Target, an antibiotic biosynthesis monooxygenase from Mycobacteriales: MHTAFIRVRVRPEHAERAARAMLGLVEPTLAEPGCITYEFYRDLDDPGLFHCFEHWDTRQSLDDHGSTVHVRAFLDEFGPVIEQWDSHHTVGLS

Starting design, a 90-residue minibinder: MSLVRKRAWVFLSYNRETGEYALQIIIKEADDPDPAHARVILKETLPSAEEAREAVKELPEPIREAVEELIEEAPGSYLNFYRFEYEEER

Predicted complex (target, then binder):
């Protein structure tokens, strides 16, 4: 199992459109081979900050996700509103 | 001659099994407030790092440097992203 935590920051005036675009990734991503968990969260303190929590069965499934049509289309349209993107790859302590 | 400030978004995804690099580059004038005016200038999947470098060889140096840094990082992550500004003559 491969676990990733992603943080995405947008300008607050774009937050609602970004939230809708991120939610649009959920169903297509859950349909991908090897996707176990794919969830977005809005930060409680920072109106432009979102968190994504992902579980994949293998690192290869995660690699394949990055090149999918739905991810690349999302980046075409909403990439320019992204101000910061951080990825953290982890293994569970528990 | 005048300088135009551009903003670039460079996305790279690396597939460890196939060795392929999915490269996507978007630009906009930096002082334009409308993100809908951003343009995709490159969107390709390349079979090697060398071909990814070749794909950007005619692009401005700041973009080539960003792609090189992302290629160097790619074995350690599945998607990398740089956002930066650069100047270009009209």
């Amino acid at each position: 199992m491969h676990t990733a935590f992603i943080r995405v920051r947008v300008r607050p005036e774009h937050a609602e459109r970004a939230a809708r675009a991120m939610l649009g990734l959920v169903e297509p991503t859950l349909a991908e081979p090897g996707c176990i968990t794919y969830e977005f969260y809005r930060d409680l303190d920072d109106p432009g900050l979102f968190h994504c929590f992902e579980h994949w069965d293998t690192r290869q499934s995660l690699d394949d996700h990055g090149s999918t049509v739905h991810v690349r289309a999302f980046l075409d349209e909403f990439g320019p509103v992204i101000e910061q993107w951080d990825s953290h790859h982890t293994v569970g302590l528990s | 001659m005048s300088l135009v400030r551009k903003r670039a978004w460079v996305f790279l995804s690396y597939n460890r099994e196939t060795g392929e690099y999915a490269l996507q580059i978007i630009i906009k004038e930096a002082d334009d407030p409308d993100p809908a005016h951003a343009r995709v200038i490159l969107k390709e999947t390349l079979p090697s790092a060398e071909e990814a470098r070749e794909a950007v060889k005619e692009l401005p140096e700041p973009i080539r440097e960003a792609v090189e840094e992302l290629i160097e990082e790619a074995p350690g992550s599945y998607l990398n992203f740089y956002r930066f500004e650069y100047e270009e003559e009209r």

The site on the target is mostly helical. It has a polar stretch from Arg59 to Ser67, a charged pair in Arg72 and Asp76, and a largely nonpolar patch formed by Leu75, Gly79, Pro80, Ile82 and the strand residue Trp85. The binder meets these with four strands and their neighbouring loops. Every structure and every effect on binding described here is a computer prediction, not a measurement. Each mutant is compared with its parent, the best design up to that point.

## Mutant 1: p.Thr45Leu

My guess, from the prediction, is that p.Thr45Leu greatly weakens binding. In the parent, Thr45 on the binder's third strand hydrogen-bonds to target Arg72. Leucine has no hydroxyl to offer, and the mutant cannot be placed reliably on the target. Losing that bond may matter in this parent, but there are no trustworthy new contacts to check. The swap is dropped.

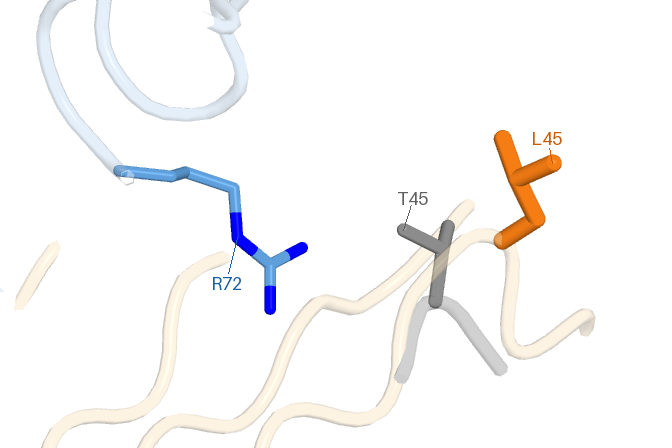
The p.Thr45Leu mutant laid onto the parent's pose, with the old side chain gray, the new one orange and target Arg72 blue. Only one of the repeated predictions is pictured each time, with dashes for its possible hydrogen bonds; the text follows the consensus of the predictions, so the two can differ.

## Mutant 2: p.Gln24Asn

The computed verdict on p.Gln24Asn is essentially unchanged binding. Gln24, on the binder's second strand, hydrogen-bonds to target Asp76 and to both the backbone and side chain of Arg72. The shorter asparagine keeps these bonds, which probably explains the tie. It no longer rests against target Arg72, though binder Ala22 now does. The parent stays.

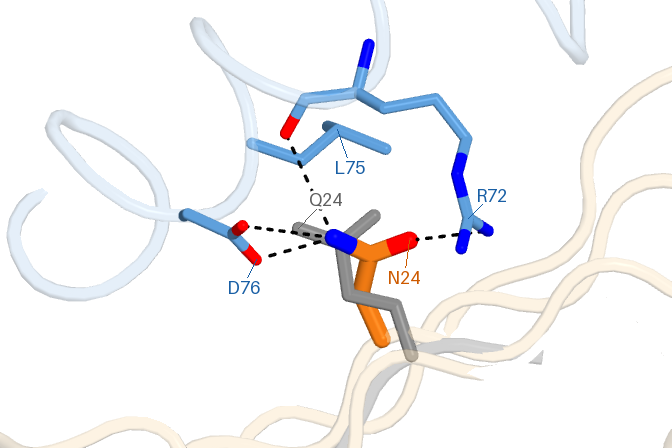
The p.Gln24Asn swap beside target Arg72, Leu75 and Asp76.

## Mutant 3: p.Arg16Gln

Honestly, the p.Arg16Gln mutant looks like a wash in the prediction. Binder Arg16, in a loop, lies against target Arg59, bringing like charges together. Glutamine removes both the repulsion and the packing, while the backbone hydrogen bond to target Asp63 survives. The gain and loss may cancel, and the swap is not kept.

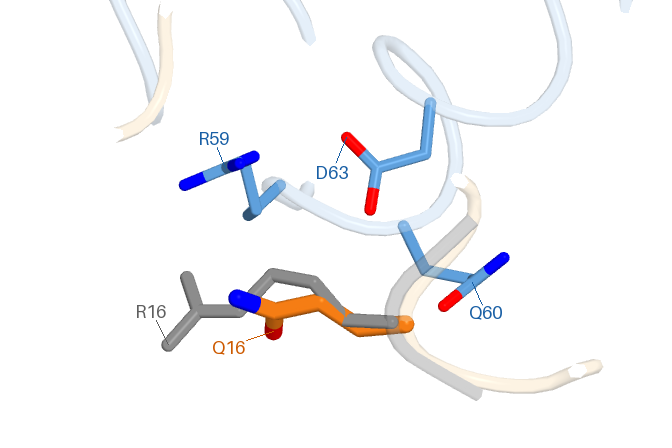
The p.Arg16Gln swap with target Arg59, Gln60 and Asp63.

## Mutant 4: p.Ala22Gly, p.Gln24Asn, p.Lys43Asp

The mutant combining p.Ala22Gly, p.Gln24Asn and p.Lys43Asp is predicted to bind the target far more avidly than the parent. On the binder's third strand, Lys43 forms a salt bridge with target Asp76 while lying against the positive Arg72. Asp43 switches partners, bridging to target Arg72 at the price of a like charge near Asp76. On the second strand, Asn24 keeps the glutamine's hydrogen bonds and meets target Leu75, while Gly22, like the alanine, makes little contact. The backbone of binder Glu44 also gains a hydrogen bond to target Arg72.

A better setting for that arginine is a plausible reason for the gain. Since p.Gln24Asn was neutral alone, the other swaps or the combination must matter, but no single one can be credited. This mutant becomes the parent.

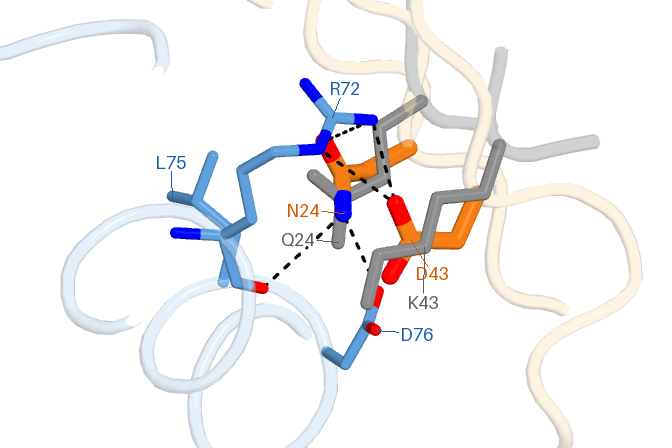
The p.Gln24Asn and p.Lys43Asp swaps with target Arg72, Leu75 and Asp76.

## Mutant 5: p.Trp9Ile, p.Phe11Arg, p.Asn15Ser

The expected effect of p.Trp9Ile, p.Phe11Arg and p.Asn15Ser is that binding gets much weaker. All sit on the binder's first strand. Trp9 covers target Gly79 and Pro80 and hydrogen-bonds to the target backbone, Phe11 lies over target Leu75, Gly79 and Ile82, and Asn15 bonds to target Gln60 and Asp64. The mutant finds no dependable placement. Stripping aromatic rings from a nonpolar patch and adding a charge could explain this, though the swaps cannot be separated. None is kept.

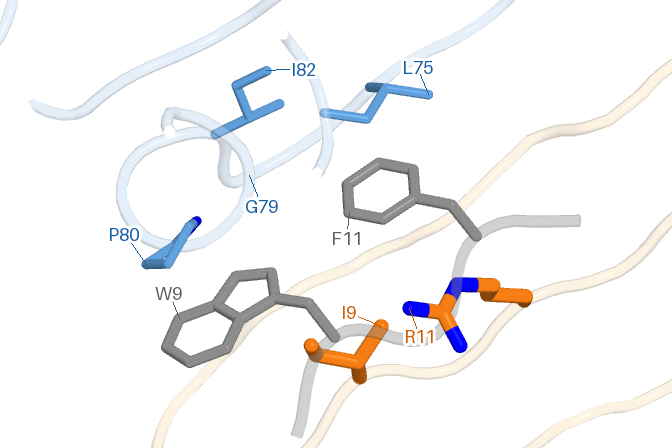
The p.Trp9Ile and p.Phe11Arg swaps with target Leu75, Gly79, Pro80 and Ile82.

## Mutant 6: p.Phe11Met

Against the target, p.Phe11Met makes for a much worse binder, as modelled. Methionine is nonpolar too, yet with it in place of the ring over target Leu75, Gly79 and Ile82, the binding mode becomes uncertain. I infer that this patch needs the broad, rigid face of phenylalanine, so binder Phe11 stays.

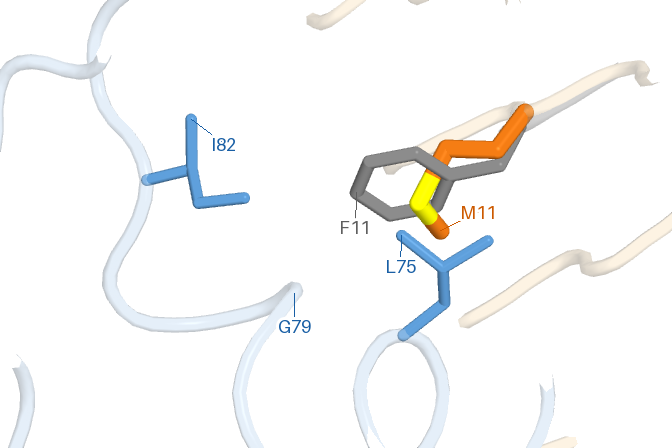
The p.Phe11Met swap beside target Leu75, Gly79 and Ile82.

## Mutant 7: p.Leu23Tyr

Going by the prediction, my guess is that p.Leu23Tyr sharply weakens binding. Leu23, on the binder's second strand, reaches target Arg72 through a backbone hydrogen bond, which tyrosine could in principle also make. The contacts therefore do not explain why the mutant lacks a credible complex. The larger ring may disturb the binder's own packing, and the parent stands.

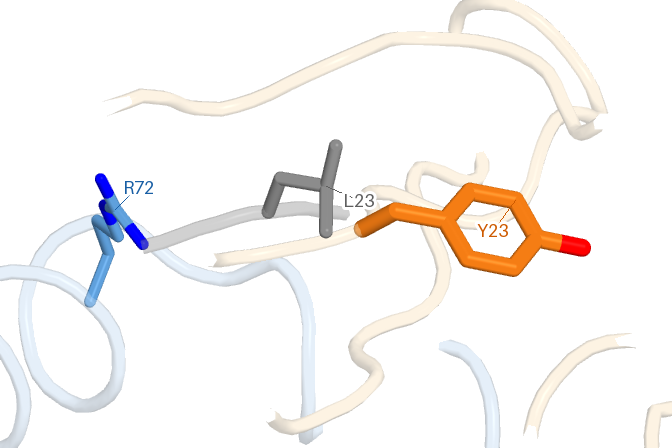
The p.Leu23Tyr swap near target Arg72.

## Mutant 8: p.Thr45Leu

The predicted verdict on p.Thr45Leu in the current parent is improved binding. Binder Thr45 now only grazes target Arg72, so there is no hydrogen bond to lose, and leucine settles against target Ser67 and Arg72.

The same swap fared very badly in the starting design. Possibly, with binder Asp43 and the Glu44 backbone now satisfying the arginine's polar end, position 45 is free to supply nonpolar surface. A swap's value can depend on its neighbours. Leu45 is carried forward.

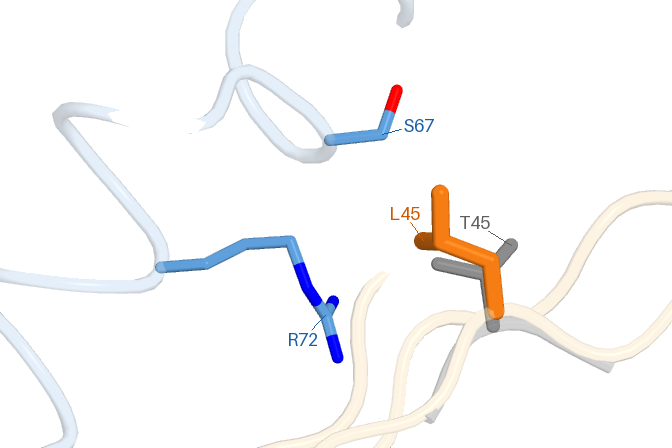
The p.Thr45Leu swap with target Ser67 and Arg72.

## Mutant 9: p.Glu17His, p.Ile26Thr, p.Pro35His

Honestly, the mutant with p.Glu17His, p.Ile26Thr and p.Pro35His looks like a step backward in predicted binding. In the binder's loops, His17 still touches target Gln60, while His35 keeps target His14 and Val81 but loses Pro80. On the second strand, the smaller Thr26 holds target Pro80 but lets go of Asp76. Hydrogen bonds elsewhere are both gained and lost. Thinner nonpolar cover around target Asp76 and Pro80 may be the cost, with no one swap isolated. The parent stays.

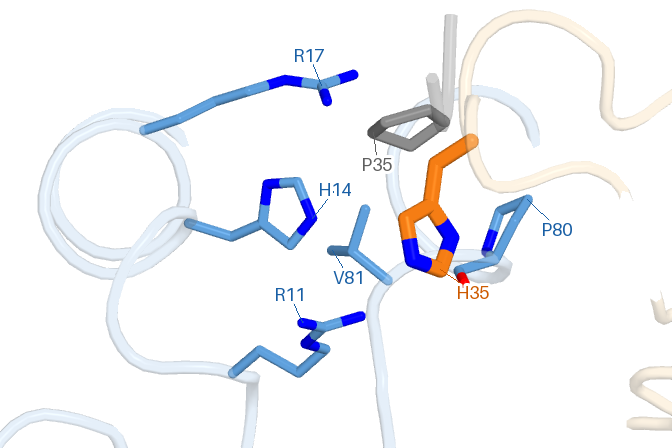
The p.Pro35His swap among target Arg11, His14, Arg17, Pro80 and Val81.

## Mutant 10: p.Arg83Asn

The p.Arg83Asn mutant is expected to bind the target about as the parent does. Binder Arg83, on the fourth strand, leans on target Glu83 without forming a salt bridge. Asparagine only brushes target Ile82 and Glu83, and binder Trp9 loses its bond to the backbone of target Gly79. The arginine seems to contribute little, but the swap is not adopted.

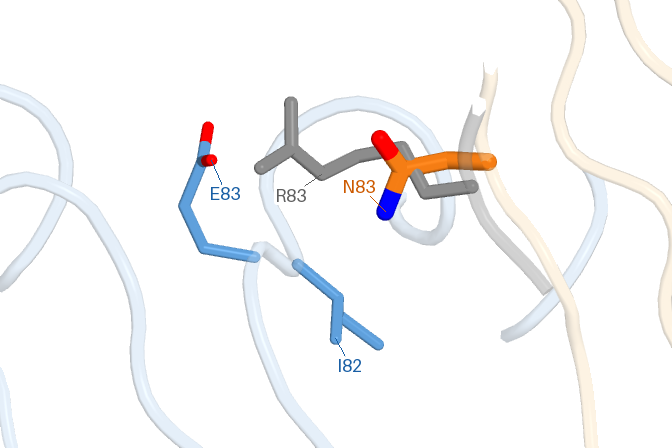
The p.Arg83Asn swap beside target Ile82 and Glu83.

## Mutant 11: p.Asn15Arg, p.Ala36Trp, p.Glu44Asp

The modelled effect of p.Asn15Arg, p.Ala36Trp and p.Glu44Asp is that binding gets far weaker. In the parent, Asn15 hydrogen-bonds to target Gln60 and Asp64, loop residue Ala36 has no lasting contact, and the Glu44 backbone bonds to target Arg72. No reliable complex emerges for the mutant. The added bulk or the shortened acid could be responsible, and all three swaps are dropped.

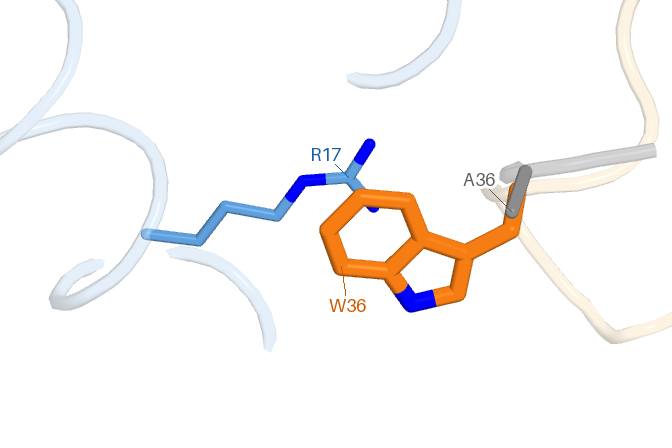
The p.Ala36Trp swap laid onto the parent's pose, near target Arg17.

## Mutant 12: p.Leu23Glu

Against the target, p.Leu23Glu is predicted to make for a far worse binder. Binder Leu23 only skims target Arg72 in this parent, yet glutamate leaves the binding mode unresolved. With both a larger aromatic and an acid faring badly here, I suspect leucine supports the binder's fold or the position of its second strand. It stays.

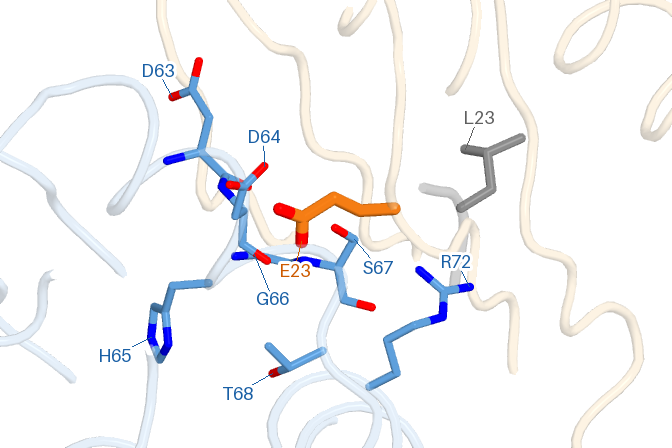
The p.Leu23Glu swap laid onto the parent's pose, with target Asp63 through Thr68 and Arg72.

## Mutant 13: p.Phe81Lys

My guess from the modelling is that p.Phe81Lys leaves binding about unchanged. Phe81, on the binder's fourth strand, contacts target Ile82, Gln84 and Trp85. Lysine keeps only Trp85 but adds a hydrogen bond to its backbone. Elsewhere, binder Phe11 reaches target Trp85 and binder Arg16 forms a salt bridge with target Asp63, while binder Trp9 loses its hydrogen bonds. These changes appear to balance, and the parent is retained.

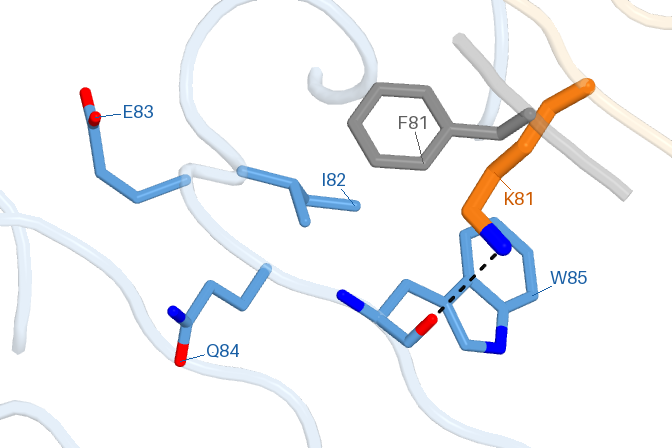
The p.Phe81Lys swap with target Ile82, Glu83, Gln84 and Trp85.

## Mutant 14: p.Glu44Asp

The computed verdict on p.Glu44Asp alone is greatly reduced binding. Glu44, on the binder's third strand, bonds to target Arg72 through its backbone, and the mutant has no convincing placement. The charge is conserved, and the contacts offer no direct explanation. Perhaps this particular side chain helps hold the strand in position. The swap could by itself account for mutant 11, although that does not clear its companions. Glu44 stays.

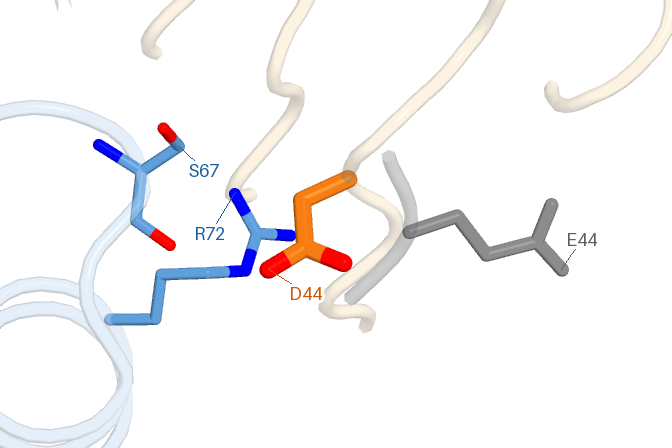
The p.Glu44Asp swap laid onto the parent's pose, with target Ser67 and Arg72.

## Mutant 15: p.Ala38Ile, p.Asp43Ala, p.Phe81Gln

Honestly, the mutant with p.Ala38Ile, p.Asp43Ala and p.Phe81Gln looks like a long step backward in the prediction. In the parent, Ala38 on the third strand sits against target Pro80, Asp43 bridges to target Arg72, and Phe81 lies by target Trp85. The mutant's position on the target is uncertain. Losing the salt bridge and crowding the proline are both plausible causes, but neither is tested alone. Nothing is carried forward.

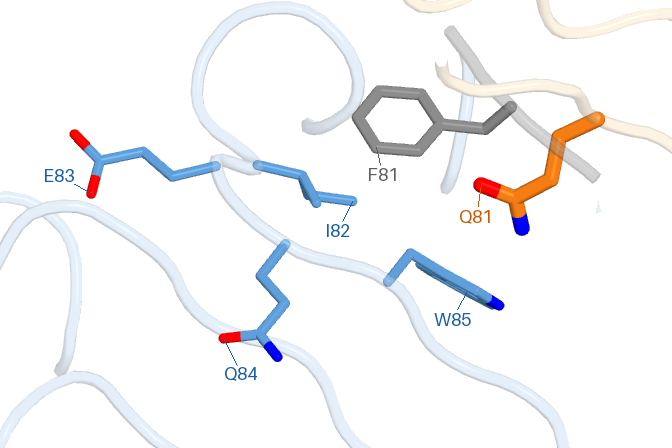
The p.Phe81Gln swap with target Ile82, Glu83, Gln84 and Trp85.

## Mutant 16: p.Asn24Glu, p.Glu44Gln, p.Tyr78Thr

The mutant carrying p.Asn24Glu, p.Glu44Gln and p.Tyr78Thr is expected to bind far less avidly than the parent. Binder Glu24 gains a salt bridge to target Arg72, but gives up the asparagine's hydrogen bonds and puts a negative charge beside target Asp76. Binder Gln44 loses the backbone bond to that arginine. In a binder loop, Thr78 hydrogen-bonds to target Arg59 and Asp63 but lacks the tyrosine's reach to His65, Gly66 and His89. The new polar contacts apparently cannot repay the combined losses, and the parent stands.

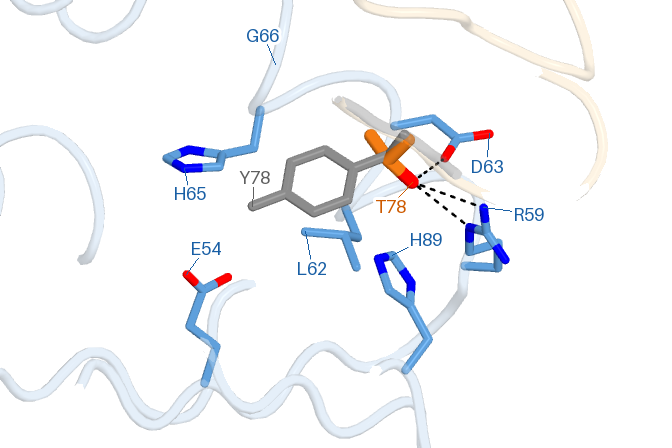
The p.Tyr78Thr swap among target Glu54, Arg59, Leu62, Asp63, His65, Gly66 and His89.

## Mutant 17: p.Leu79Phe

The predicted effect of p.Leu79Phe is that binding gets neither appreciably stronger nor weaker. Leu79, on the binder's fourth strand, touches target Trp85. Phenylalanine keeps that contact and extends to target Leu75, while binder Arg16 stops resting on target Arg59. Either nonpolar side chain seems to serve, and leucine remains.

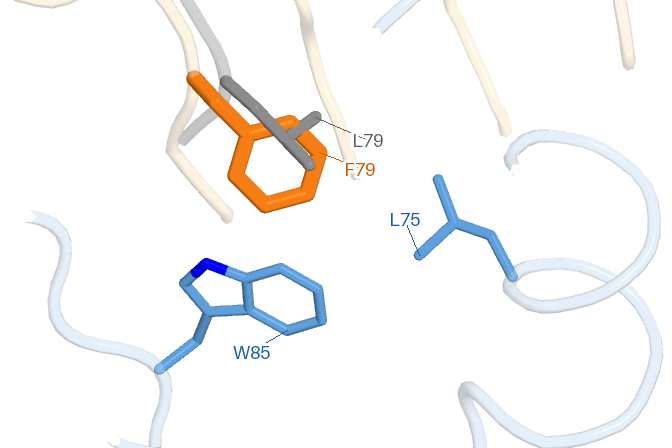
The p.Leu79Phe swap beside target Leu75 and Trp85.

## Mutant 18: p.Val40Met

Against the target, p.Val40Met makes for a much worse binder, as computed. Val40, on the binder's third strand, fits against target Asp76, whereas the longer methionine hardly meets it. A compact, beta-branched side chain probably suits both the strand and this close approach, though the lost contact alone scarcely explains so large a drop. Val40 stays.

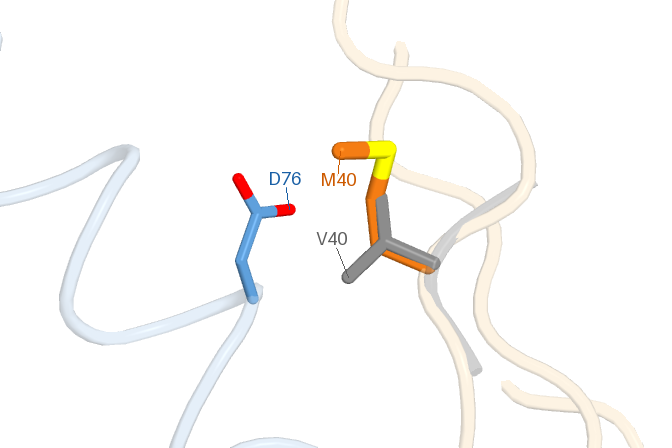
The p.Val40Met swap near target Asp76.

## Mutant 19: p.Phe81Leu

My guess, on the predicted evidence, is that p.Phe81Leu strengthens binding. Binder Leu81 keeps target Trp85 and releases Ile82 and Gln84, while binder Ser77 gains hydrogen bonds to target Ser87 and His89. A smaller nonpolar side chain may let the fourth strand and its adjoining loop seat better. Lysine shed the same packing without a net gain, so removing the ring seems insufficient by itself. Leu81 is kept.

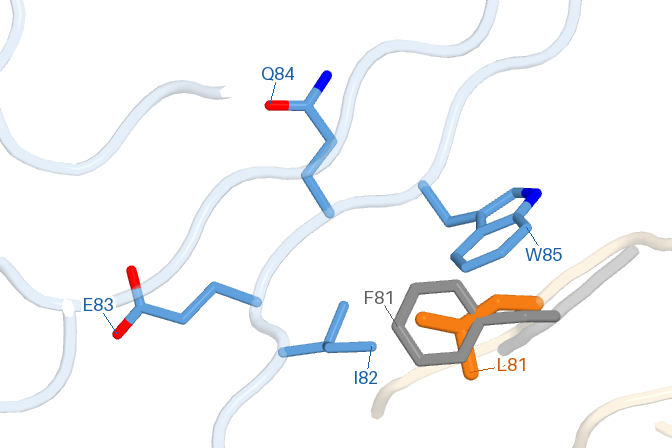
The p.Phe81Leu swap with target Ile82, Glu83, Gln84 and Trp85.

## The resulting design

The best design carries p.Ala22Gly, p.Gln24Asn, p.Lys43Asp, p.Thr45Leu and p.Phe81Leu. Its interface is modelled with confidence, and its predicted binding is far better than that of the starting design.

Final sequence: MSLVRKRAWVFLSYNRETGEYGLNIIIKEADDPDPAHARVILDELLPSAEEAREAVKELPEPIREAVEELIEEAPGSYLNLYRFEYEEER

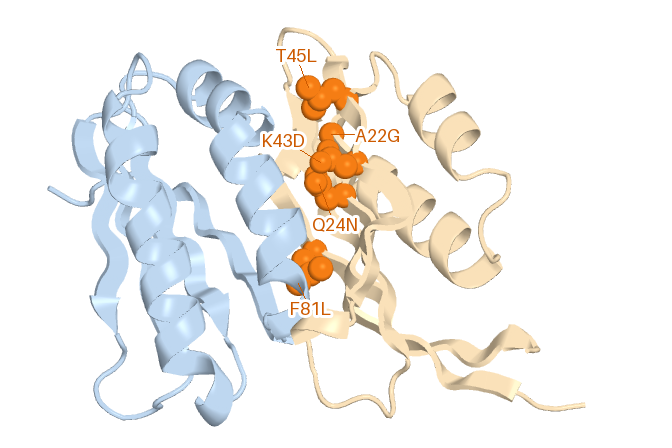
The whole final complex, with the target pale blue, the binder pale orange and side chains that differ from the start as orange spheres.

## What this target wants

The predictions favor a binder that surrounds target Arg72. Binder Asp43 supplies a salt bridge, a neutral amide at position 24 bonds to both target Arg72 and Asp76, and the backbones of binder residues 23 and 44 add hydrogen bonds. Leucine at binder position 45 is favored in this arrangement, which includes Gly22, but not in the starting one.

Over the target's nonpolar patch, the predictions favor keeping the binder's aromatic Phe11 and, on evidence from combined swaps only, Trp9, Ile26, Pro35 and Ala38. Similarly indirect evidence supports binder Asn15 and Tyr78 along the polar stretch. Beside target Trp85, leucine does best of the residues tried at binder position 81, and position 79 accepts leucine or phenylalanine. Binder positions 16 and 83 each tolerate an amide in place of arginine.

The swaps to avoid, as modelled, are methionine at binder position 11 or 40, tyrosine or glutamate at 23, and aspartate at 44. Binder Leu23 and Glu44 appear worth preserving even though their side chains do little at the interface.